Substitutions in a minibinder against an Actinomycetes DUF5652 domain-containing protein

Target sequence: MARTTWNDLSSRTRRLIIIGGALDGALKAAALVDLARRPAAEVRGSKVSWAVAITLINSLGAIPIAYFGYGRRPRR

Starting binder sequence: PEPEPAERLAFAKANAIIIGFAILATGQIEKGIAMLEDQLENEAGEMPPKEIALTKETVATFKKMVAYFKKEVDELTEAVKNN

The site on the DUF5652 domain-containing protein was a largely nonpolar helical surface, running from target I18 and I19 past G25 and A29 to L32 and V33, with V48 to L56 alongside. Target R12, R14 and R15 bordered one end and R37 the other. The 83-residue binder covered it with two helices. All structures and binding outcomes here were computed, and none was tested by experiment.

The first variant carried Y68I, at a helix 2 position with no stable target contact. Predicted binding was essentially unchanged, and the starting design remained the running best. Isoleucine made no lasting contact either, although binder M65 now touched target A26.

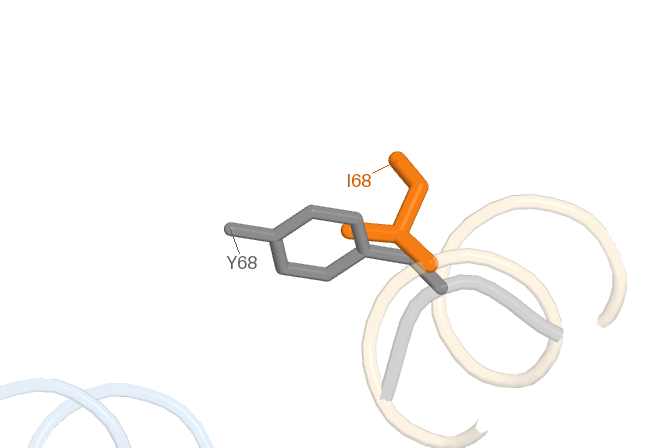
Y68I, with the old side chain gray and the new one orange; target residues, blue in close-ups, are too distant to appear here. Only one of the repeated predictions is pictured each time, with dashes for its possible hydrogen bonds; the text counts only contacts that most of the models share.

I29K, E43K and E51A were combined next. Binder I29 had rested on target G25 and A26, E43 had bonded to target S11 and R14, and E51 had paired with target R12 and R15. The set was predicted to impair binding severely, and no reliable binding pose emerged. Burying a lysine and removing two acids from beside target arginines could each have contributed.

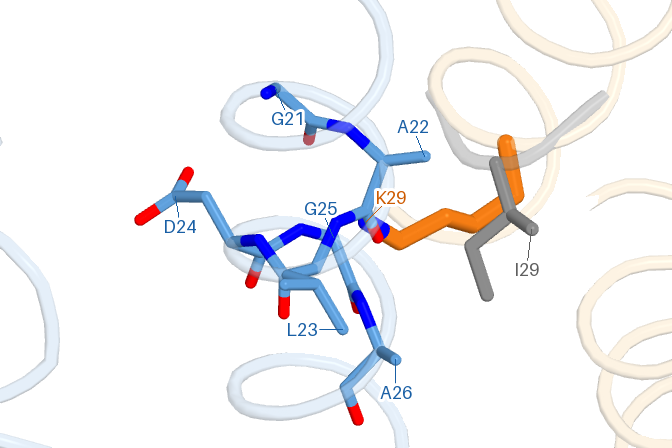
I29K, superposed on the earlier design's pose, beside target G21 to A26.

Q28R replaced a helix 1 glutamine that lay against target G25 and hydrogen-bonded to target D24 and the G21 backbone. It left predicted binding about the same and was not kept. The arginine lost those contacts and sat near the like charge of target K28, which suggested that the glutamine's bonds were dispensable.

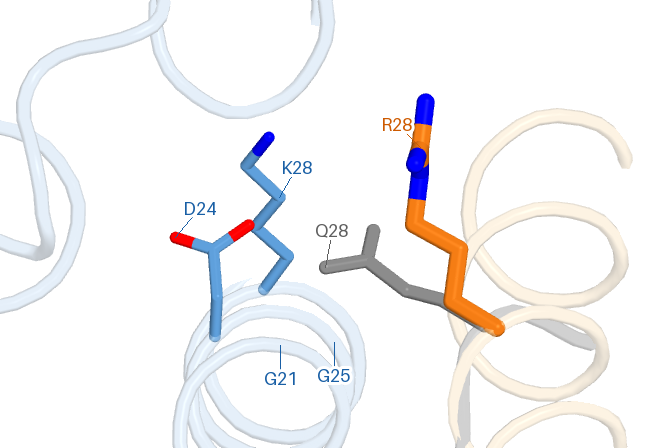
Q28R with target G21, D24, G25 and K28.

Another variant joined I18R, L36I and E51Q. Binder I18 had contacted target L32, L35, A36 and K47, binder L36 had covered target R15, I18 and I19, and E51 had bridged target R12 and R15. A large impairment of binding was predicted, and the binder could not be placed with confidence. A charge in a mostly nonpolar pocket was one plausible cause, though inseparable from the other changes.

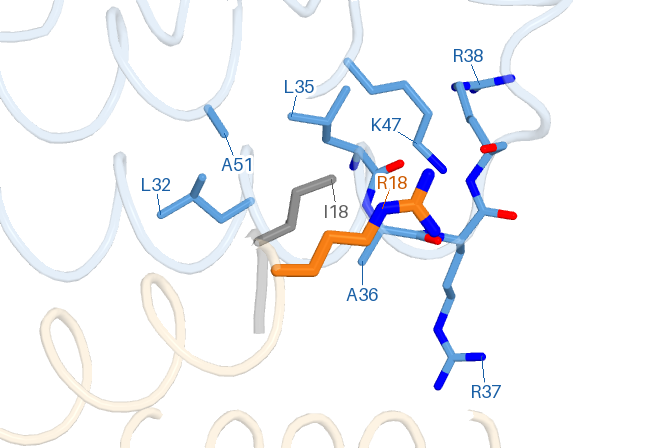
I18R, overlaid on the earlier design's pose, near target L32, L35, A36 and K47.

A14T, E51D and E72Q altered an alanine that grazed target V48, the glutamate at target R12 and R15, and a glutamate at target V33 and R37. Predicted binding held level, so the starting design stayed. Binder T14 packed against target V48, the shorter D51 paired only with target R15, and Q72 kept both partners, with a hydrogen bond replacing its salt bridge. Small gains and losses may have cancelled.

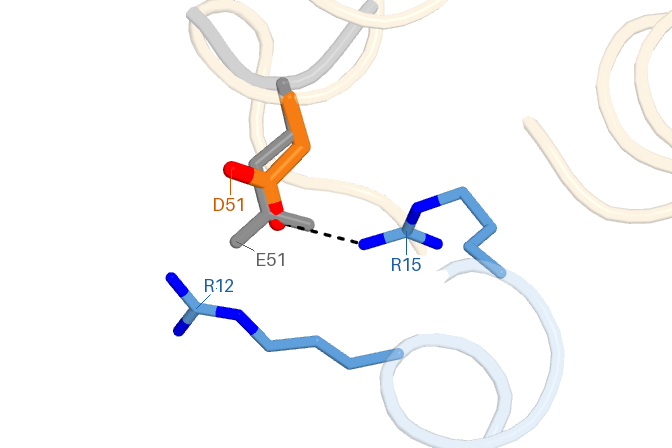
E51D with target R12 and R15.

E2P, A14I and A22L followed. Binder E2 lay in a loop without steady target contact, while in helix 1, A14 only brushed target V48, and A22 scarcely reached target L32 and V33. The variant was predicted to improve binding and became the running best, carrying all three substitutions forward. Binder I14 now rested on target V48, L22 fitted against target A29, L32 and V33, and F69 traded target A26 for V33. The larger aliphatic side chains probably filled space left by the alanines, although none of the three was tested alone.

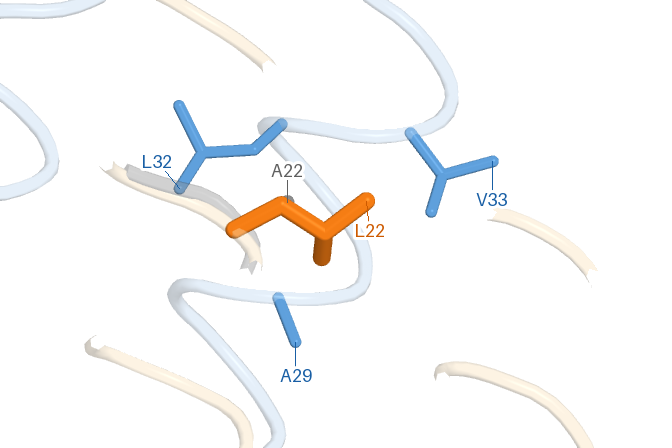
A22L with target A29, L32 and V33.

F21W enlarged a helix 1 ring seated among target L32, A51, V52, T55 and L56. It was predicted to impair binding and was dropped. Tryptophan lost target L32 and L56, and binder Q28 lost a hydrogen bond it had acquired with target K28. The bulkier indole apparently fitted this pocket less well.

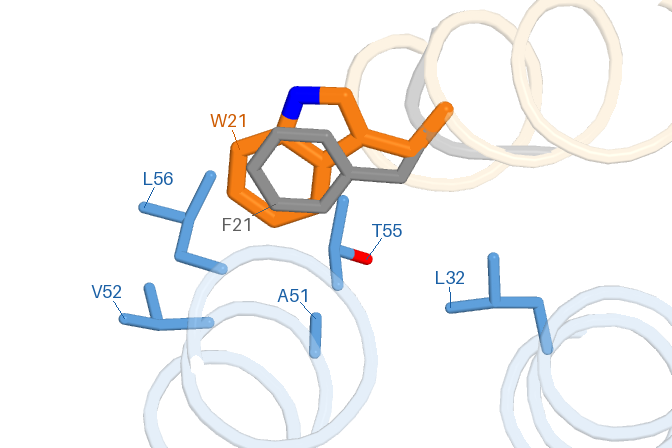
F21W among target L32, A51, V52, T55 and L56.

F21N, L22K and E43R changed that same phenylalanine, the leucine on target A29, L32 and V33, and the glutamate at target S11 and R14. Together they were predicted to impair binding greatly. Binder N21 touched target A29 and L32 and bonded to the A29 backbone, but left the rest of the pocket. K22 held no stable contact, and R43 bonded to target N7 while approaching the positive R14. Lost nonpolar packing and charge repulsion likely outweighed new bonds from binder Q39 and E46 to target R14.

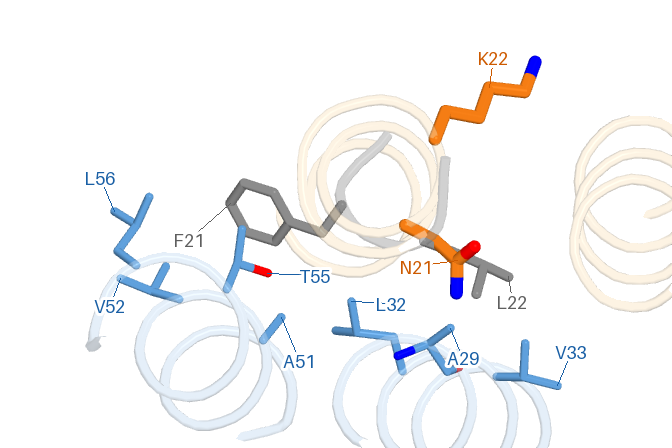
F21N and L22K near target A29, L32, V33, V52 and T55.

I14V, M35K and Q39M all fell in helix 1. Binder I14 had touched target V48, M35 had touched target W6 and I18, and Q39 had bonded to the target S11 backbone while lying on R15. No appreciable change in binding was predicted, and the running best stood. V14 retained target V48, K35 retained target I18, and M39 spread over target S11, R14 and R15. The long carbon chains of lysine and methionine may have preserved enough packing.

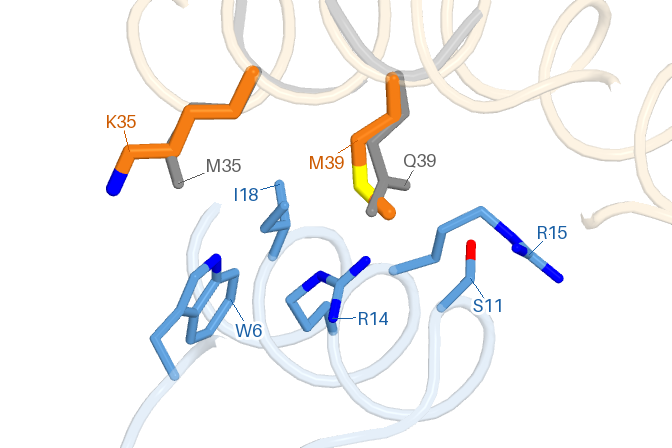
Q39M and M35K with target W6, S11, R14, R15 and I18.

L22F, F62I and L76S spanned both helices. Binder L22 had covered target A29, L32 and V33, F62 had covered target I19, A22 and L23, and L76 had met target A36 and R37. This combination was predicted to impair binding. F22 kept the leucine's partners, but I62 and S76 hardly reached the target, and binder E75 lost its salt bridge to target R37. Shrinking the two helix 2 side chains seemed the likelier cause.

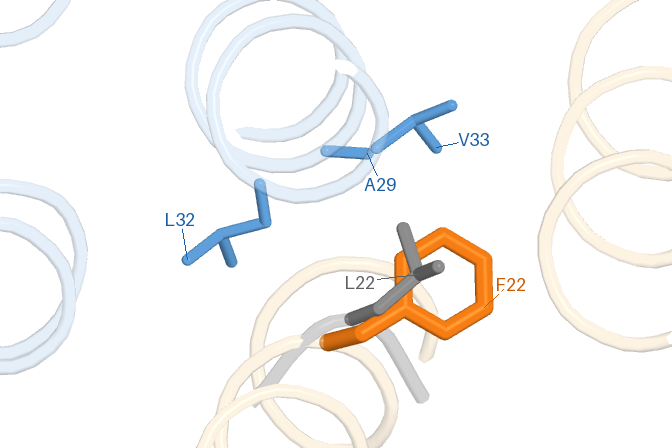
L22F with target A29, L32 and V33.

Q39W, M47Y and F69Y replaced the glutamine at target S11 and R15, a loop methionine on target R15, and a helix 2 ring on target A29, A30 and V33. Predicted binding was comparable, and none was retained. W39 still engaged target S11 and R15, Y47 moved to target S11, and Y69 added a hydrogen bond to the target A26 backbone. These positions seemed to have room for larger side chains without profiting from them.

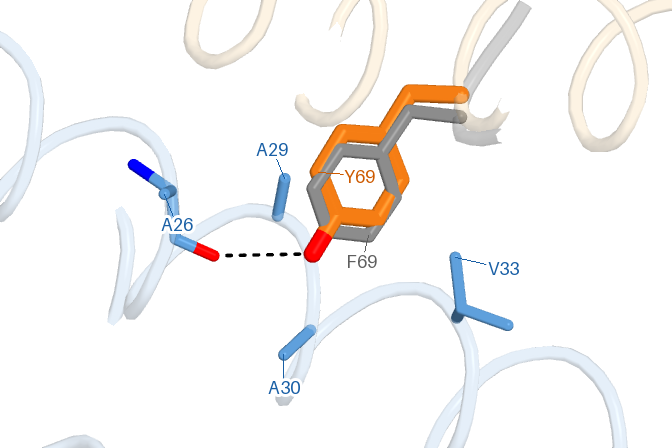
F69Y with target A26, A29, A30 and V33.

I29R, E51Y and F62M exchanged the isoleucine over target G25 and A26, the acid at target R12 and R15, and the ring on target I19, A22 and L23. Binding was predicted to be severely impaired, with no trustworthy pose from which to read contacts. As with I29K, a long cation may have been ill suited to the flat glycine and alanine surface, but both variants also removed binder E51.

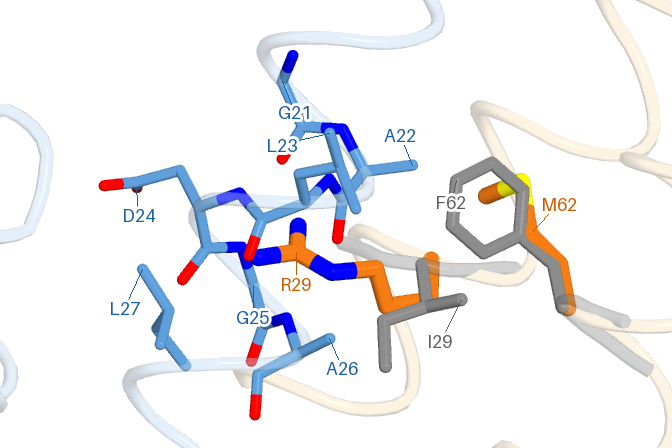
I29R and F62M, superposed on the earlier design's pose, along target G21 to L27.

L22P, E43M and L76E acted on the leucine at target A29, L32 and V33, the glutamate at target S11 and R14, and the leucine at target A36 and R37. They were predicted to impair binding sharply. P22 reached only target L32, M43 only S11 and E76 only R37, while binder I18 lost target L32 and L35. Proline, which lacks a backbone amide hydrogen, may have distorted helix 1, compounding the lost salt bridge.

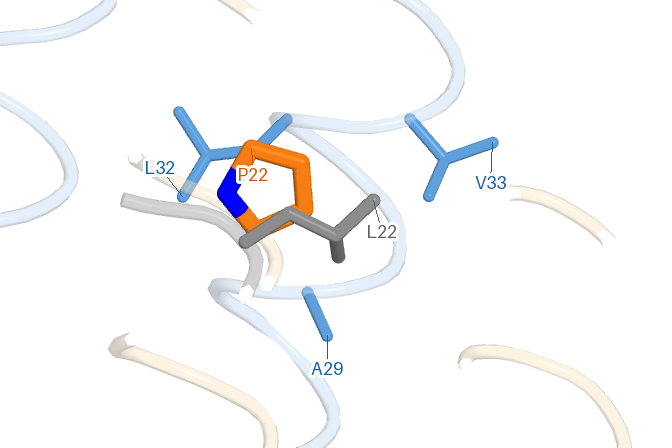
L22P with target A29, L32 and V33.

F21L, Q28E and Q39L replaced the ring in the target L32 pocket, the glutamine bonded to target G21, D24 and K28, and the glutamine at target S11 and R15. Impaired binding was predicted. Binder L21 missed target V52 and L56, E28 paired with target K28 but neared the acidic D24, and L39 lay on target R15 and I18. Since binder positions 28 and 39 had tolerated other changes, an underfilled pocket was a reasonable explanation, perhaps aggravated by repulsion.

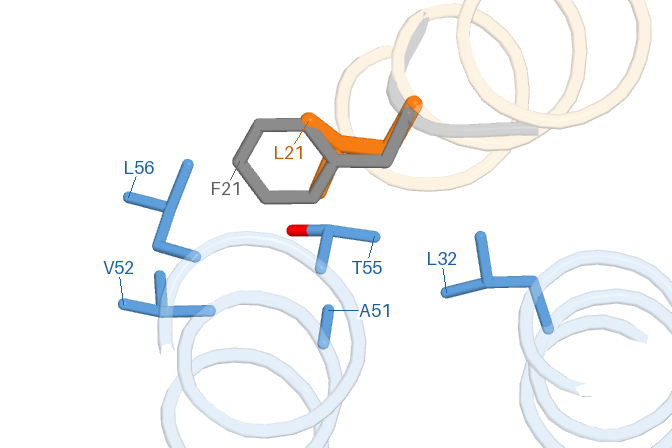
F21L among target L32, A51, V52, T55 and L56.

E46L changed a residue at the end of helix 1 that had no persistent target contact. The substitution was predicted to be neutral for binding and was set aside. Leucine likewise found no partner on the target.

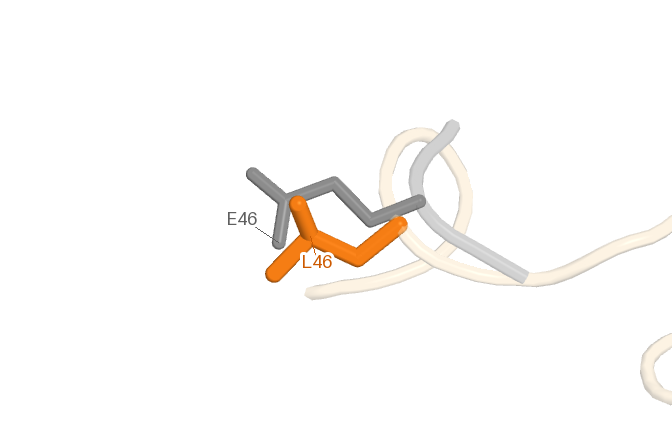
E46L, with no target residue near enough to draw.

E4T altered the binder's N-terminal loop, where the glutamate had no stable target contact. It was predicted to improve binding and entered the running best. Threonine made no steady contact either, and binder I18 ceased to touch target K47, so the contacts did not explain the gain.

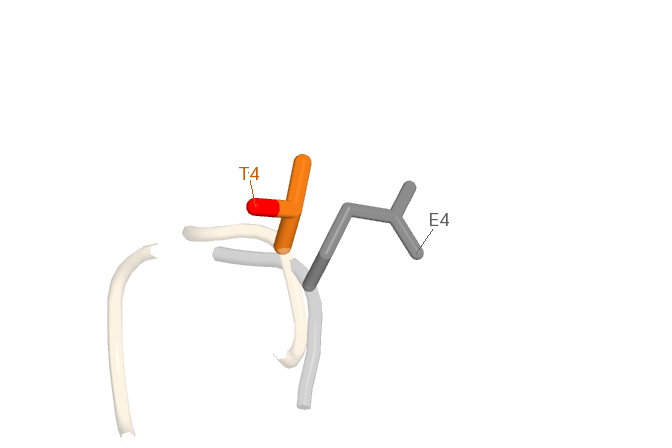
E4T, with no target residue within drawing distance.

L36P, T58S and E75D changed the helix 1 leucine on target R15, I18 and I19, a helix 2 threonine on target I19, and the glutamate paired with target R37. The variant was predicted to impair binding. P36 kept only target I18, S58 lost its contact, and D75 scarcely reached target R37. Binder Q39 and E43 also lost their bonds to the target, consistent with proline disturbing the helix, though the two shortened side chains may have contributed.

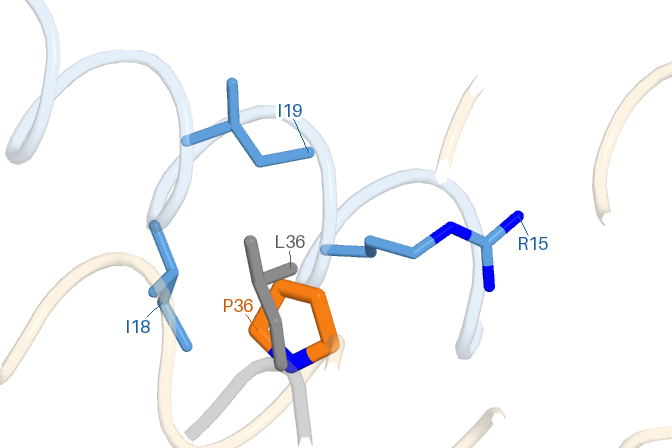
L36P with target R15, I18 and I19.

The best design overall carried E2P, E4T, A14I and A22L. It had a confidently modelled interface and was predicted to bind far better than the starting design.

Final binder sequence: PPPTPAERLAFAKINAIIIGFLILATGQIEKGIAMLEDQLENEAGEMPPKEIALTKETVATFKKMVAYFKKEVDELTEAVKNN

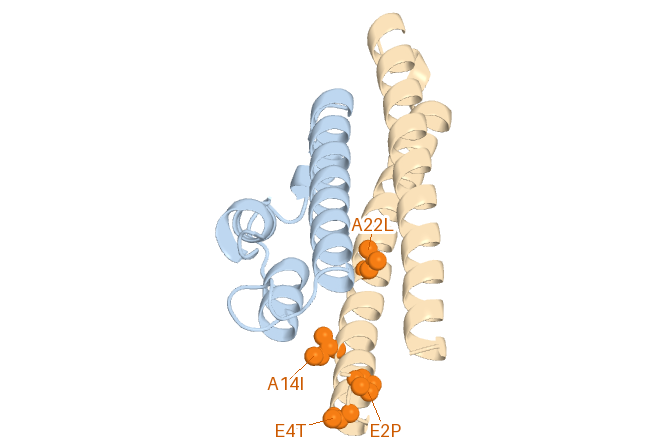
The final complex, with the target pale blue, the binder pale orange and side chains that differ from the start as orange spheres.

Taken together, the predictions favored a closely fitted nonpolar face with acids at both ends. On binder helix 1, this meant phenylalanine at 21, aliphatic side chains larger than alanine at 14 and 22, and retention of I18, I29 and L36. On helix 2, F62, L76 and an aromatic ring at 69 extended that face. Binder E43 and E51 met target R12, R14 and R15, while E72 and E75 met target R37. Binder positions 28, 35, 39, 46, 47 and 68 accepted some change. The predictions disfavored tryptophan at 21 and, on the evidence of combined substitutions only, positive charge at 18, 22 or 29, smaller residues at 21, 62 or 76, loss of the acids at 43 and 51, and proline within helix 1.